Trying mutations in a nanobody against a DUF4183 protein

The target is a DUF4183 domain-containing protein, possibly just one domain of it: MAYVKDYDLYIRQKVGPSLPGTGLGNVTLEILGGADGINKIFQLSAPANFLQLYKNGLFMTPGPDYDYVFDGSTITFNEPPGAGAVITALCWRV

The starting nanobody, numbered sequentially like the target: DVQLQASGGGSVQAGGSLRLSCVASQNILDFKTSGWYRQVPGSQRERVALIAGDSTNYAGSVEGRFTISRDNAKNSIYLQMNNLKPEDSAVYYCRAYYYTLYWGQGTQVTVSS

Structure prediction before any mutation:
């Protein structure tokens, strides 16, 4: 029984903290929907100053010649993520 | 340096239609994303529609009413705006992104009730 609680805490530490609705000057984590092997364009729920983007846990490299571009609100992948890919955005907002 | 020329704004009654055009000075296929933003005085520019390759993306408030398209031969993107509402009144800006953001001058859209 205790193992289930410890595993849940362990998972939260690995994917980063889930901050319940504060977001103010803080780090937030979002999972972005819409990965279907066709769609390149993903939206944050609110503008962010910086982000780190992950596809299936792998860090994506920003830049027009690398994996994606980011303009403060919109993420555009150079190649559409495969269907079912988990796109995670770790965002900093000031 | 990239130049974007937006046109097609004007005044229309609610329920009417307008088509905006944006002509780029360079090959439109070079941009990673391009599209349209709009701004009401005193507010920040807001996304209206984006296009990247075959992917399109719309603000929820315009989905189903607005359609973004691209004509590569004319180096142009378009915004077809149908069933216009007074809340669509704004200055509309063409935008393109490659290594940096490029903005066109605005074109005014005014929708009368």
């Amino acid at each position: 029984m205790a193992y289930v609680k410890d595993y849940d805490l362990y998972i939260r530490q690995k994917v980063g903290p889930s901050l319940p609705g504060t977001g103010l000057g803080n780090v937030t984590l979002e999972i972005l929907g819409g990965a279907d092997g066709i769609n390149k364009i993903f939206q944050l729920s609110a503008p962010a100053n910086f982000l780190q983007l992950y596809k299936n846990g792998l860090f994506m490299t920003p830049g027009p010649d690398y994996d994606y571009v980011f303009d403060g609100s919109t993420i555009t992948f150079n190649e559409p993520p495969g269907a079912g890919a988990v796109i995670t955005a770790l965002c900093w907002r000031v | 340096d990239v130049q974007l020329q937006a046109s097609g704004g004007g005044s229309v009654q609610a329920g009417g239609s307008l088509r905006l055009s944006c002509v780029a000075s360079q090959n439109i296929l070079d941009f990673k994303t391009s599209g349209w933003y709009r701004q009401v005085p005193g507010s920040q520019r807001e996304r209206v529609a984006l296009i990247a390759g075959d992917s399109t993306n719309y603000a929820g408030s315009v989905e189903g009413r607005f359609t973004i398209s691209r004509d590569n031969a004319k180096n142009s993107i378009y915004l077809q705006m149908n069933n216009l509402k007074p809340e669509d009144s704004a200055v509309y800006y063409c935008r393109a992104y490659y290594y940096t953001l490029y903005w066109g001058q605005g074109t005014q859209v005014t929708v009368s009730s």

All the structures and binding effects described here are predicted by computation; none has been measured.

Trial 1 makes Ala52Val in the binder's CDR2 loop, where alanine rests against target Ile41. In two words, the predicted result is far worse. The model finds no reliable way to dock the variant, so there are no new contacts to inspect. Valine adds two methyl groups, and the spot may be sensitive to side-chain size. The starting sequence remains the working design, which is the base and comparison for each trial until a better variant replaces it.

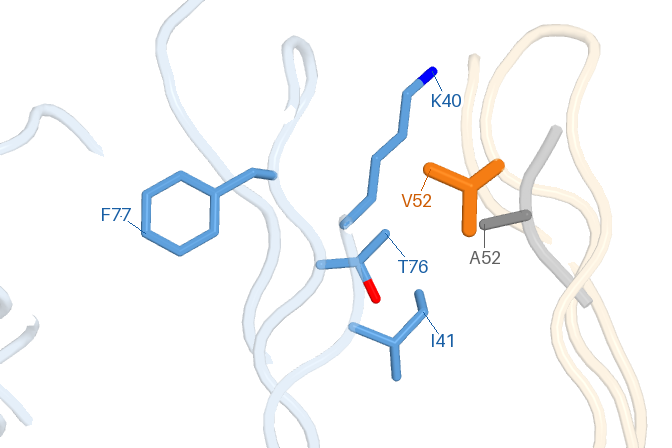
Ala52Val beside target Lys40, Ile41, Thr76 and Phe77, with the old side chain gray, the new one orange and the target's residues blue. Dashes in these pictures mark polar contacts in a single prediction; the text goes by what most predictions agree on, which may be fewer bonds.

Trial 2 makes Thr100Glu in CDR3, at a threonine with no lasting contact to the target. The computed call on binding is an improvement over the working design. Glutamate makes no stable contact either, so the contacts do not explain the gain. Thr100Glu is carried forward.

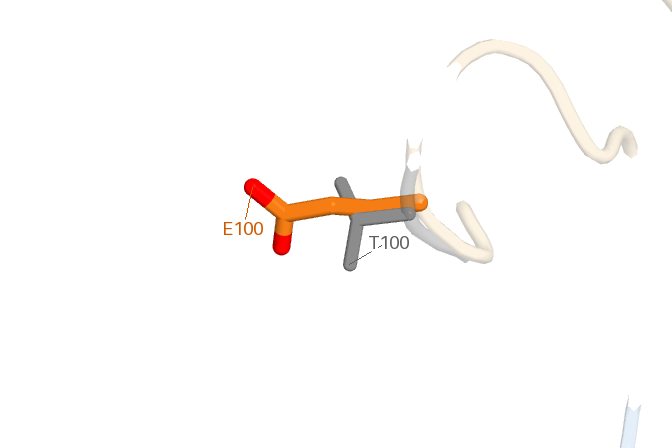
Thr100Glu, with no target residue near enough to draw.

Trial 3 makes Asn57Glu in CDR2. The asparagine lies against target Ile41 and hydrogen-bonds to target Gln43. With this mutation, the binder is expected to bind far less avidly. Its placement on the target becomes uncertain. A short, neutral amide probably fits here in a way that a longer, charged side chain cannot. Asn57 stays.

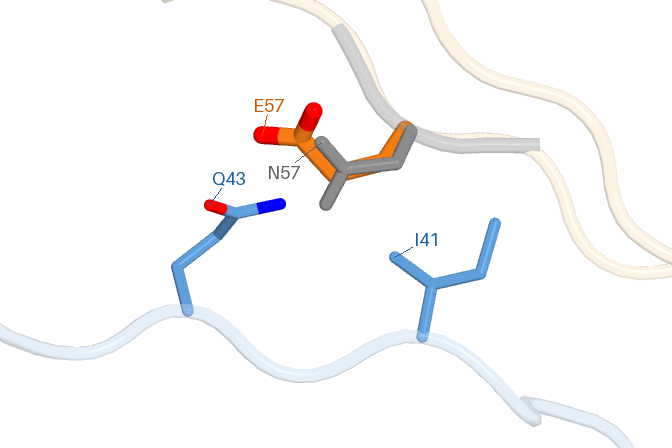
Asn57Glu laid onto the earlier design's pose, beside target Ile41 and Gln43.

Trial 4 makes Lys32Met in CDR1. The lysine leans on target Pro64 and Val69 and hydrogen-bonds to the backbone of that proline. Against the target, the variant is predicted to perform worse than the working design. Methionine keeps both packing contacts and also reaches target Asn78, but it has no amino group to donate the hydrogen bond. The extra packing apparently does not repay that loss, and Lys32 stays.

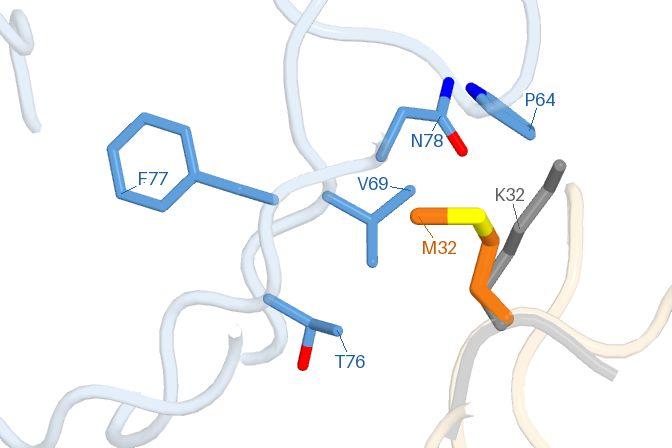
Lys32Met with target Pro64, Val69, Thr76, Phe77 and Asn78.

Trial 5 makes Thr33Pro, at a CDR1 threonine that touches target Thr76. Compared with the working design, the mutation produces much looser predicted binding. No dependable complex emerges. Proline restricts the backbone and removes its amide hydrogen, which may distort this end of the loop. The mutation is dropped.

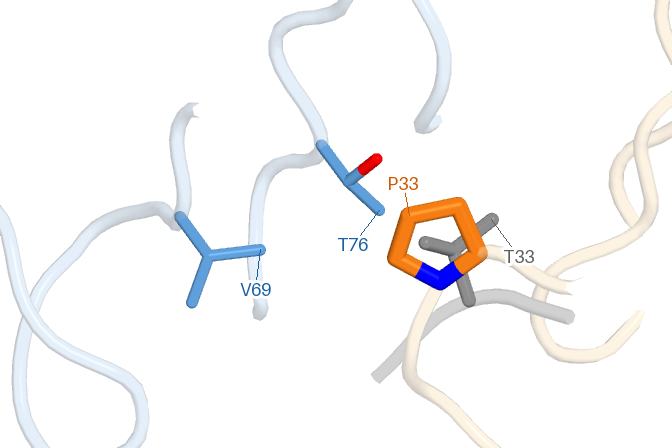
Thr33Pro with target Val69 and Thr76.

Trial 6 makes Gly53Leu in CDR2, where glycine only grazes target Lys40. The variant shows far poorer modelled binding, and its docking is unresolved. Glycine takes little room and allows backbone angles that other residues resist, so leucine could crowd the target or strain the turn. Gly53 stays, a reminder that a residue can matter while making little contact.

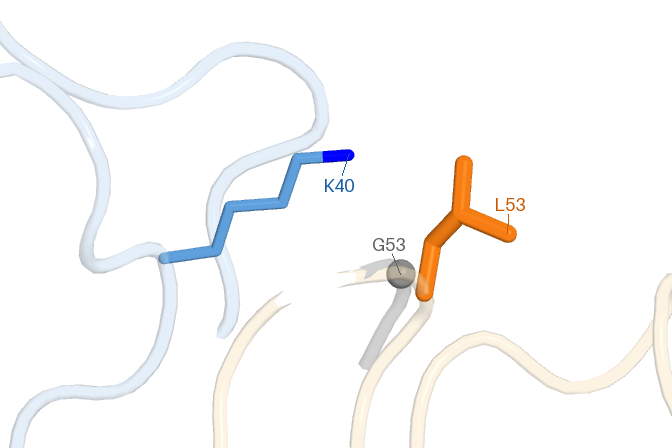
Gly53Leu beside target Lys40.

Trial 7 makes Leu50Val in CDR2. The leucine sits against target Ile41 and Thr74, both in strands. Put briefly, the prediction is much worse. The variant cannot be placed with confidence. Valine is also hydrophobic, but it is shorter and branches closer to the backbone, so it may fail to span those strand residues. Leu50 stays.

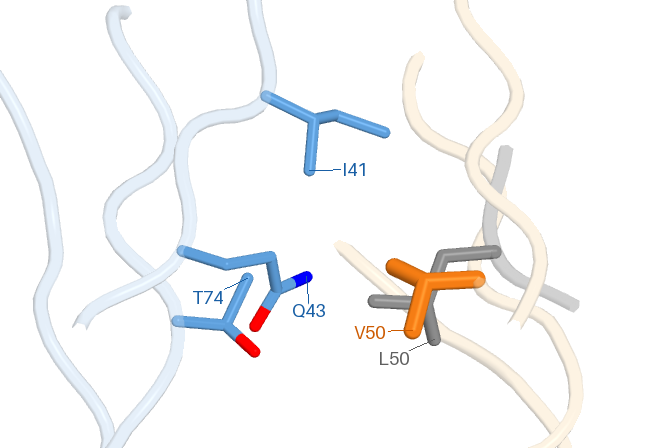
Leu50Val with target Ile41, Gln43 and Thr74.

Trial 8 makes Ser55Thr in CDR2. The serine hydrogen-bonds to the target backbone at Ile38 and Lys40, and nestles against target Lys40 and Ile41. The computed verdict is greatly weakened binding relative to the working design. No trustworthy bound structure results. Threonine retains the hydroxyl, but so close to the target backbone its added methyl group may collide or turn that hydroxyl away. Ser55 stays.

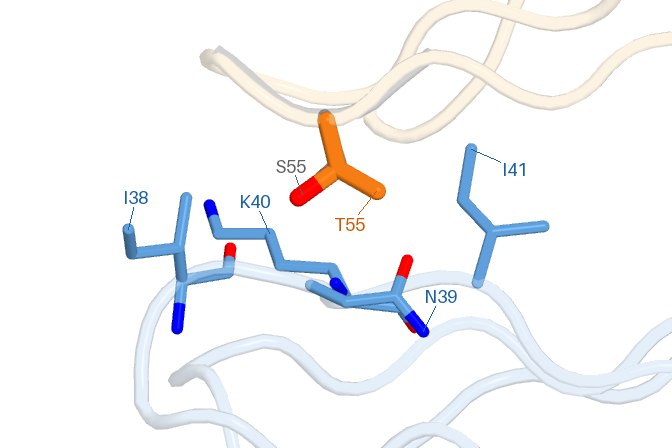
Ser55Thr laid onto the earlier design's pose, with target Ile38, Asn39, Lys40 and Ile41.

Trial 9 makes Ala52Gly, removing the methyl group that meets target Ile41. With glycine here, the binder is predicted to hold the target far less avidly. The model settles on no clear complex. Glycine gives up hydrophobic contact and makes the backbone more flexible. Since valine also fares badly, the position seems to call for just alanine's size, and Ala52 stays.

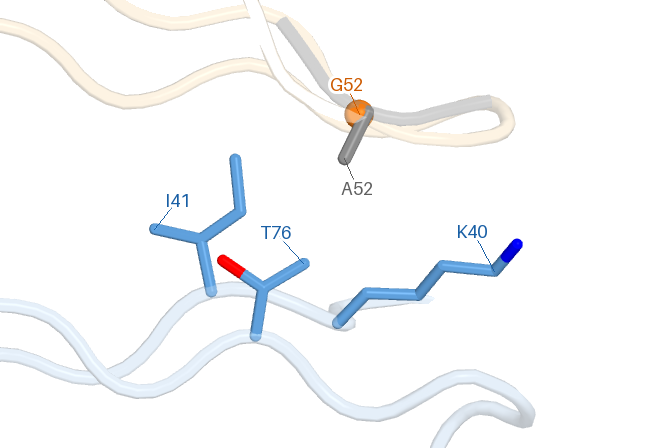
Ala52Gly laid onto the earlier design's pose, with target Lys40, Ile41 and Thr76.

Trial 10 combines Tyr97Gly and Tyr99Gly in CDR3. Binder Tyr97 covers target Val69 and Asp71, while binder Tyr99 lies on target Pro64 and hydrogen-bonds to target Asp65. Against the target, the pair performs far worse than the working design in the prediction. The bound arrangement is left in doubt. Losing both rings probably strips away broad contact and loosens the loop, though this trial cannot divide the cost between them. Both tyrosines stay.

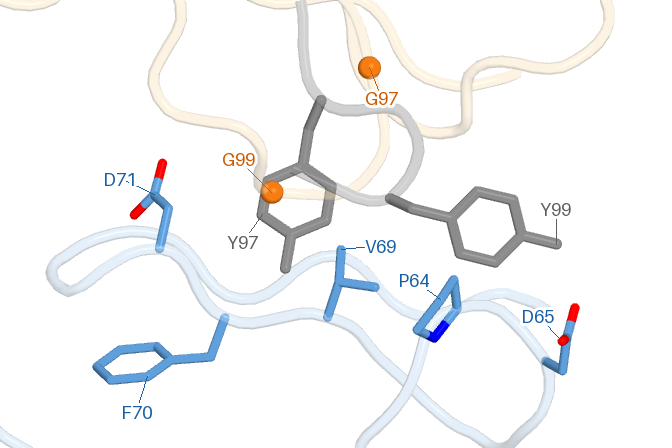
Tyr97Gly and Tyr99Gly laid onto the earlier design's pose, with target Pro64, Asp65, Val69, Phe70 and Asp71.

Trial 11 combines Arg95Gly and Tyr99His, also in CDR3. The arginine forms a salt bridge with target Asp71, and the tyrosine engages target Pro64 and Asp65. Compared with the working design, these mutations produce far looser computed binding. There is no reliable docking to examine. Glycine cannot form the salt bridge, and histidine may be too short to replace tyrosine's hydrogen bond. Either or both could be responsible, and neither is kept.

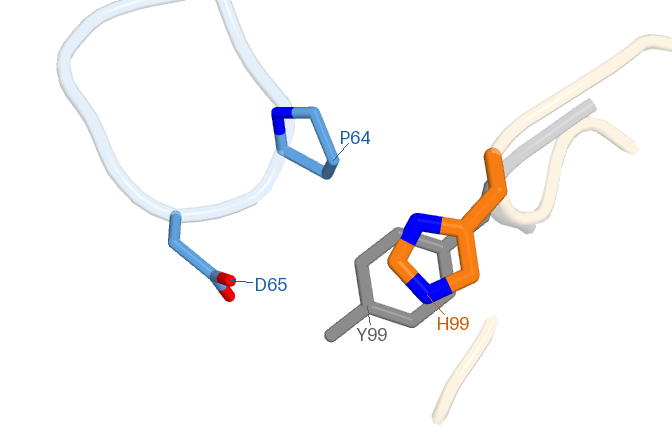
Tyr99His laid onto the earlier design's pose, with target Pro64 and Asp65.

Trial 12 makes Thr33Val, at the CDR1 threonine that meets target Thr76. The variant shows far better predicted binding. Valine touches the same target residue, so no new partner accounts for the gain. It has nearly threonine's shape, with a methyl in place of the hydroxyl, and it leaves the backbone free of proline's constraints. Plausibly it fills the same space without the cost of burying a polar group. Thr33Val joins Thr100Glu in the working design.

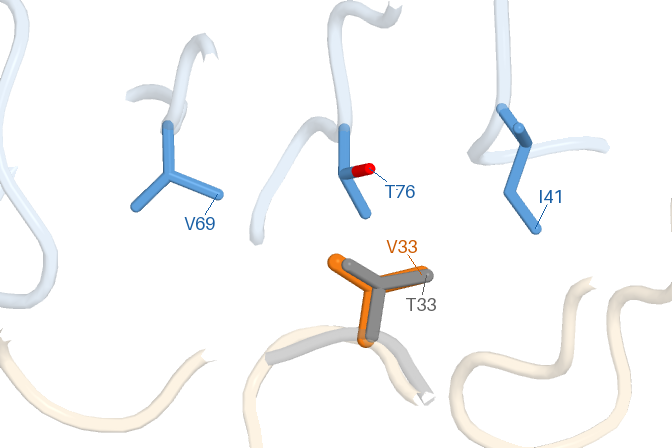
Thr33Val with target Ile41, Val69 and Thr76.

Trial 13 combines Val33Thr in CDR1 with Tyr98Phe in CDR3. The valine rests on target Thr76, and the tyrosine just brushes target Pro64. In short, the modelled outcome is far worse. The new residues make the same contacts as the old ones. Trial 12 suggests that restoring threonine explains much of the loss, while the separate effect of Tyr98Phe is unknown. Both mutations are dropped.

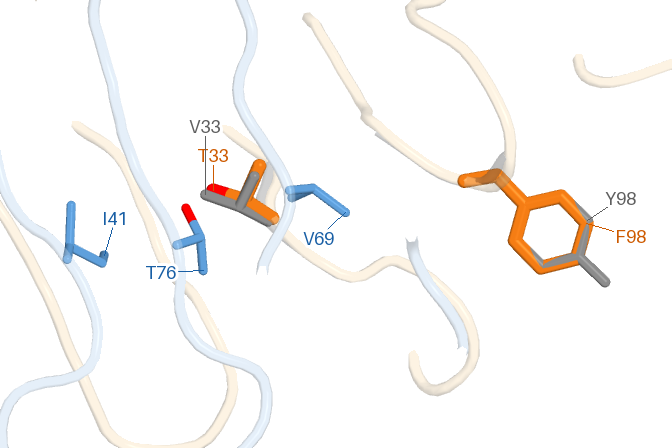
Val33Thr and Tyr98Phe, shown with target Ile41, Val69 and Thr76.

Trial 14 makes Arg95Lys in CDR3. The arginine both presses against target Asp71 and forms a salt bridge with it. The predicted call is weaker binding than the working design's. Lysine preserves the salt bridge but loses the packing, and binder Tyr99 no longer packs against target Asp65. Positive charge alone seems insufficient, with arginine's broad, flat end group probably giving a closer fit. Arg95 stays.

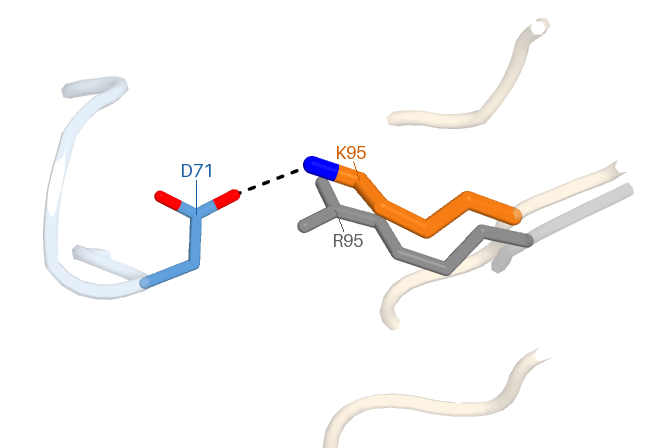
Arg95Lys beside target Asp71.

Trial 15 combines Leu29Ser in CDR1 with Leu101Ile in CDR3. Binder Leu29 has no persistent target contact, whereas binder Leu101 leans on target Asp71. With both mutations, the binder is expected to bind more avidly. Ser29 still makes no regular contact and Ile101 scarcely reaches the aspartate, but binder Tyr97 gains packing against target Asp71 and a hydrogen bond to the backbone of target Phe70. CDR3 may be settling into a better position, although neither mutation can be credited alone. Both enter the working design.

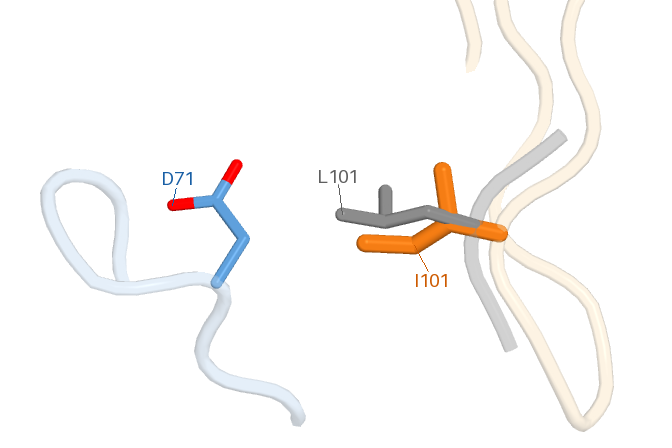
Leu101Ile beside target Asp71.

Trial 16 makes Asn57Arg in CDR2. The asparagine now touches target Ile41 and Gln43 and hydrogen-bonds to the latter. Against the target, the variant is computed to perform far worse than the working design. Arginine touches both residues but loses that bond. Elsewhere, binder Arg47 gains a hydrogen bond to target Thr74, and binder Ser55 trades its bond and packing with target Asn39 for a bond to the backbone of target Ile38. Long side chains of either charge fare badly here, which suggests that the compact amide's fit to target Gln43 matters. Asn57 stays.

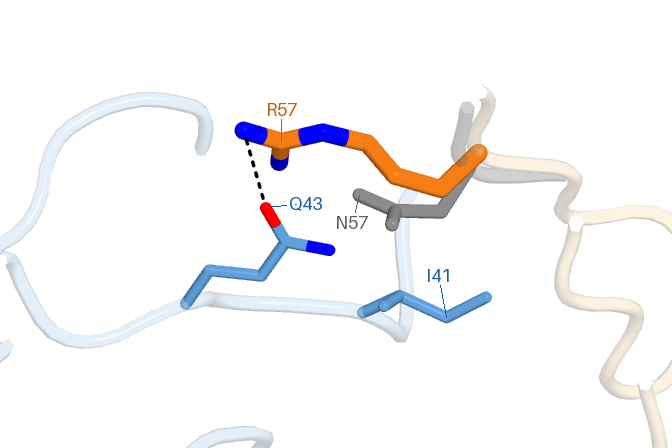
Asn57Arg with target Ile41 and Gln43.

Trial 17 makes Tyr97Ser in CDR3. The tyrosine lies across target Val69 and Asp71 and hydrogen-bonds to the backbone of target Phe70. Set against the working design, the mutation produces much looser modelled binding. Serine keeps no steady hold on the target. Binder Lys32 picks up target Asn78, and binder Tyr98 meets target Pro64 and hydrogen-bonds to target Asp65, while binder Ser55 loses its packing against target Asn39. The added contacts apparently cannot replace the ring's surface and reach. Tyr97 stays.

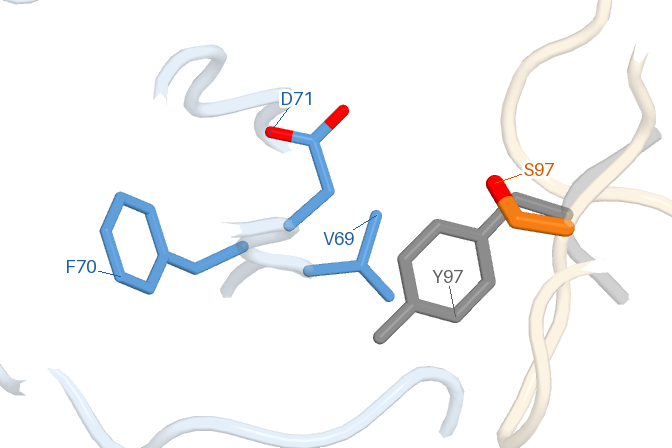
Tyr97Ser with target Val69, Phe70 and Asp71.

Trial 18 makes Ala52Glu in CDR2, where alanine now fits against target Lys40 and Ile41. The variant shows much poorer predicted binding. Glutamate forms a salt bridge with target Lys40 and touches target Thr76, but the contact with target Ile41 disappears. Binder Ser55 also swaps its hydrogen bond with target Asn39 for one to the backbone of target Ile38. The new charge pair probably does not offset the loss of a snug, nonpolar fit. Ala52 stays.

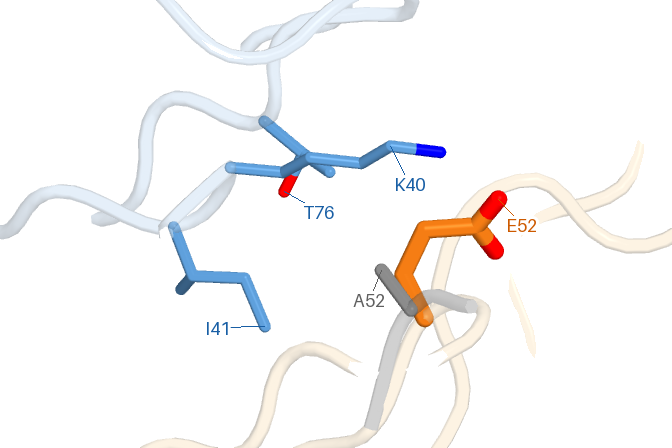
Ala52Glu with target Lys40, Ile41 and Thr76.

Trial 19 makes Ala52Val on the current working design, replacing that same alanine against target Lys40 and Ile41. Summed up, the prediction is far worse. As in trial 1, the model cannot place the variant reliably. The mutations gathered since then seem not to have relaxed the size requirement here, and Ala52 stays.

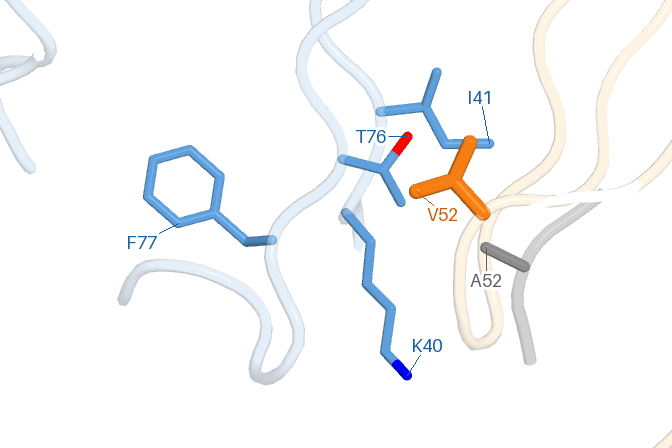
Ala52Val laid onto the earlier design's pose, with target Lys40, Ile41, Thr76 and Phe77.

The best design overall carries Leu29Ser, Thr33Val, Thr100Glu and Leu101Ile. It is predicted to bind far better than the starting nanobody, and its interface is modelled with confidence.

Its sequence is: DVQLQASGGGSVQAGGSLRLSCVASQNISDFKVSGWYRQVPGSQRERVALIAGDSTNYAGSVEGRFTISRDNAKNSIYLQMNNLKPEDSAVYYCRAYYYEIYWGQGTQVTVSS

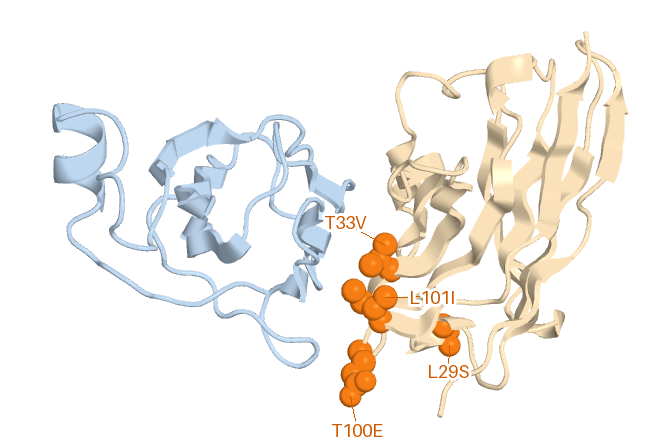
The whole final complex, with the target pale blue, the binder pale orange and the side chains that differ from the start as orange spheres.

The predictions favor a binder whose CDR2 fits closely around target Ile41. That means leucine's reach at binder position 50, alanine's single methyl at 52 and glycine at 53. Small polar residues complete the patch, with binder Ser55 hydrogen-bonding to target Asn39 and the backbone of target Lys40, and binder Asn57 to target Gln43. In CDR1, they favor lysine at 32 to bond with the backbone of target Pro64, and nonpolar valine at 33 against target Thr76.

In CDR3, they favor arginine at 95 paired with target Asp71, and tyrosine at 97 along the target strand from Val69 to Asp71. Binder Tyr99, on target Pro64 and Asp65, looks worth keeping, though it is changed only alongside other residues. Glutamate at 100 and the pair of Ser29 and Ile101 are also favored, despite little direct contact. The binder's framework adds hydrogen bonds from Tyr37 to target Asp71 and from Arg47 to target Gln43, whose importance is untested.

The predictions argue against resizing the CDR2 contact residues, adding charge at 52 or 57, placing proline or threonine at 33, and shrinking Tyr97. Even mild-looking swaps such as Ser55Thr and Arg95Lys are disfavored, so this target appears to want the shape of each side chain matched as closely as its chemistry.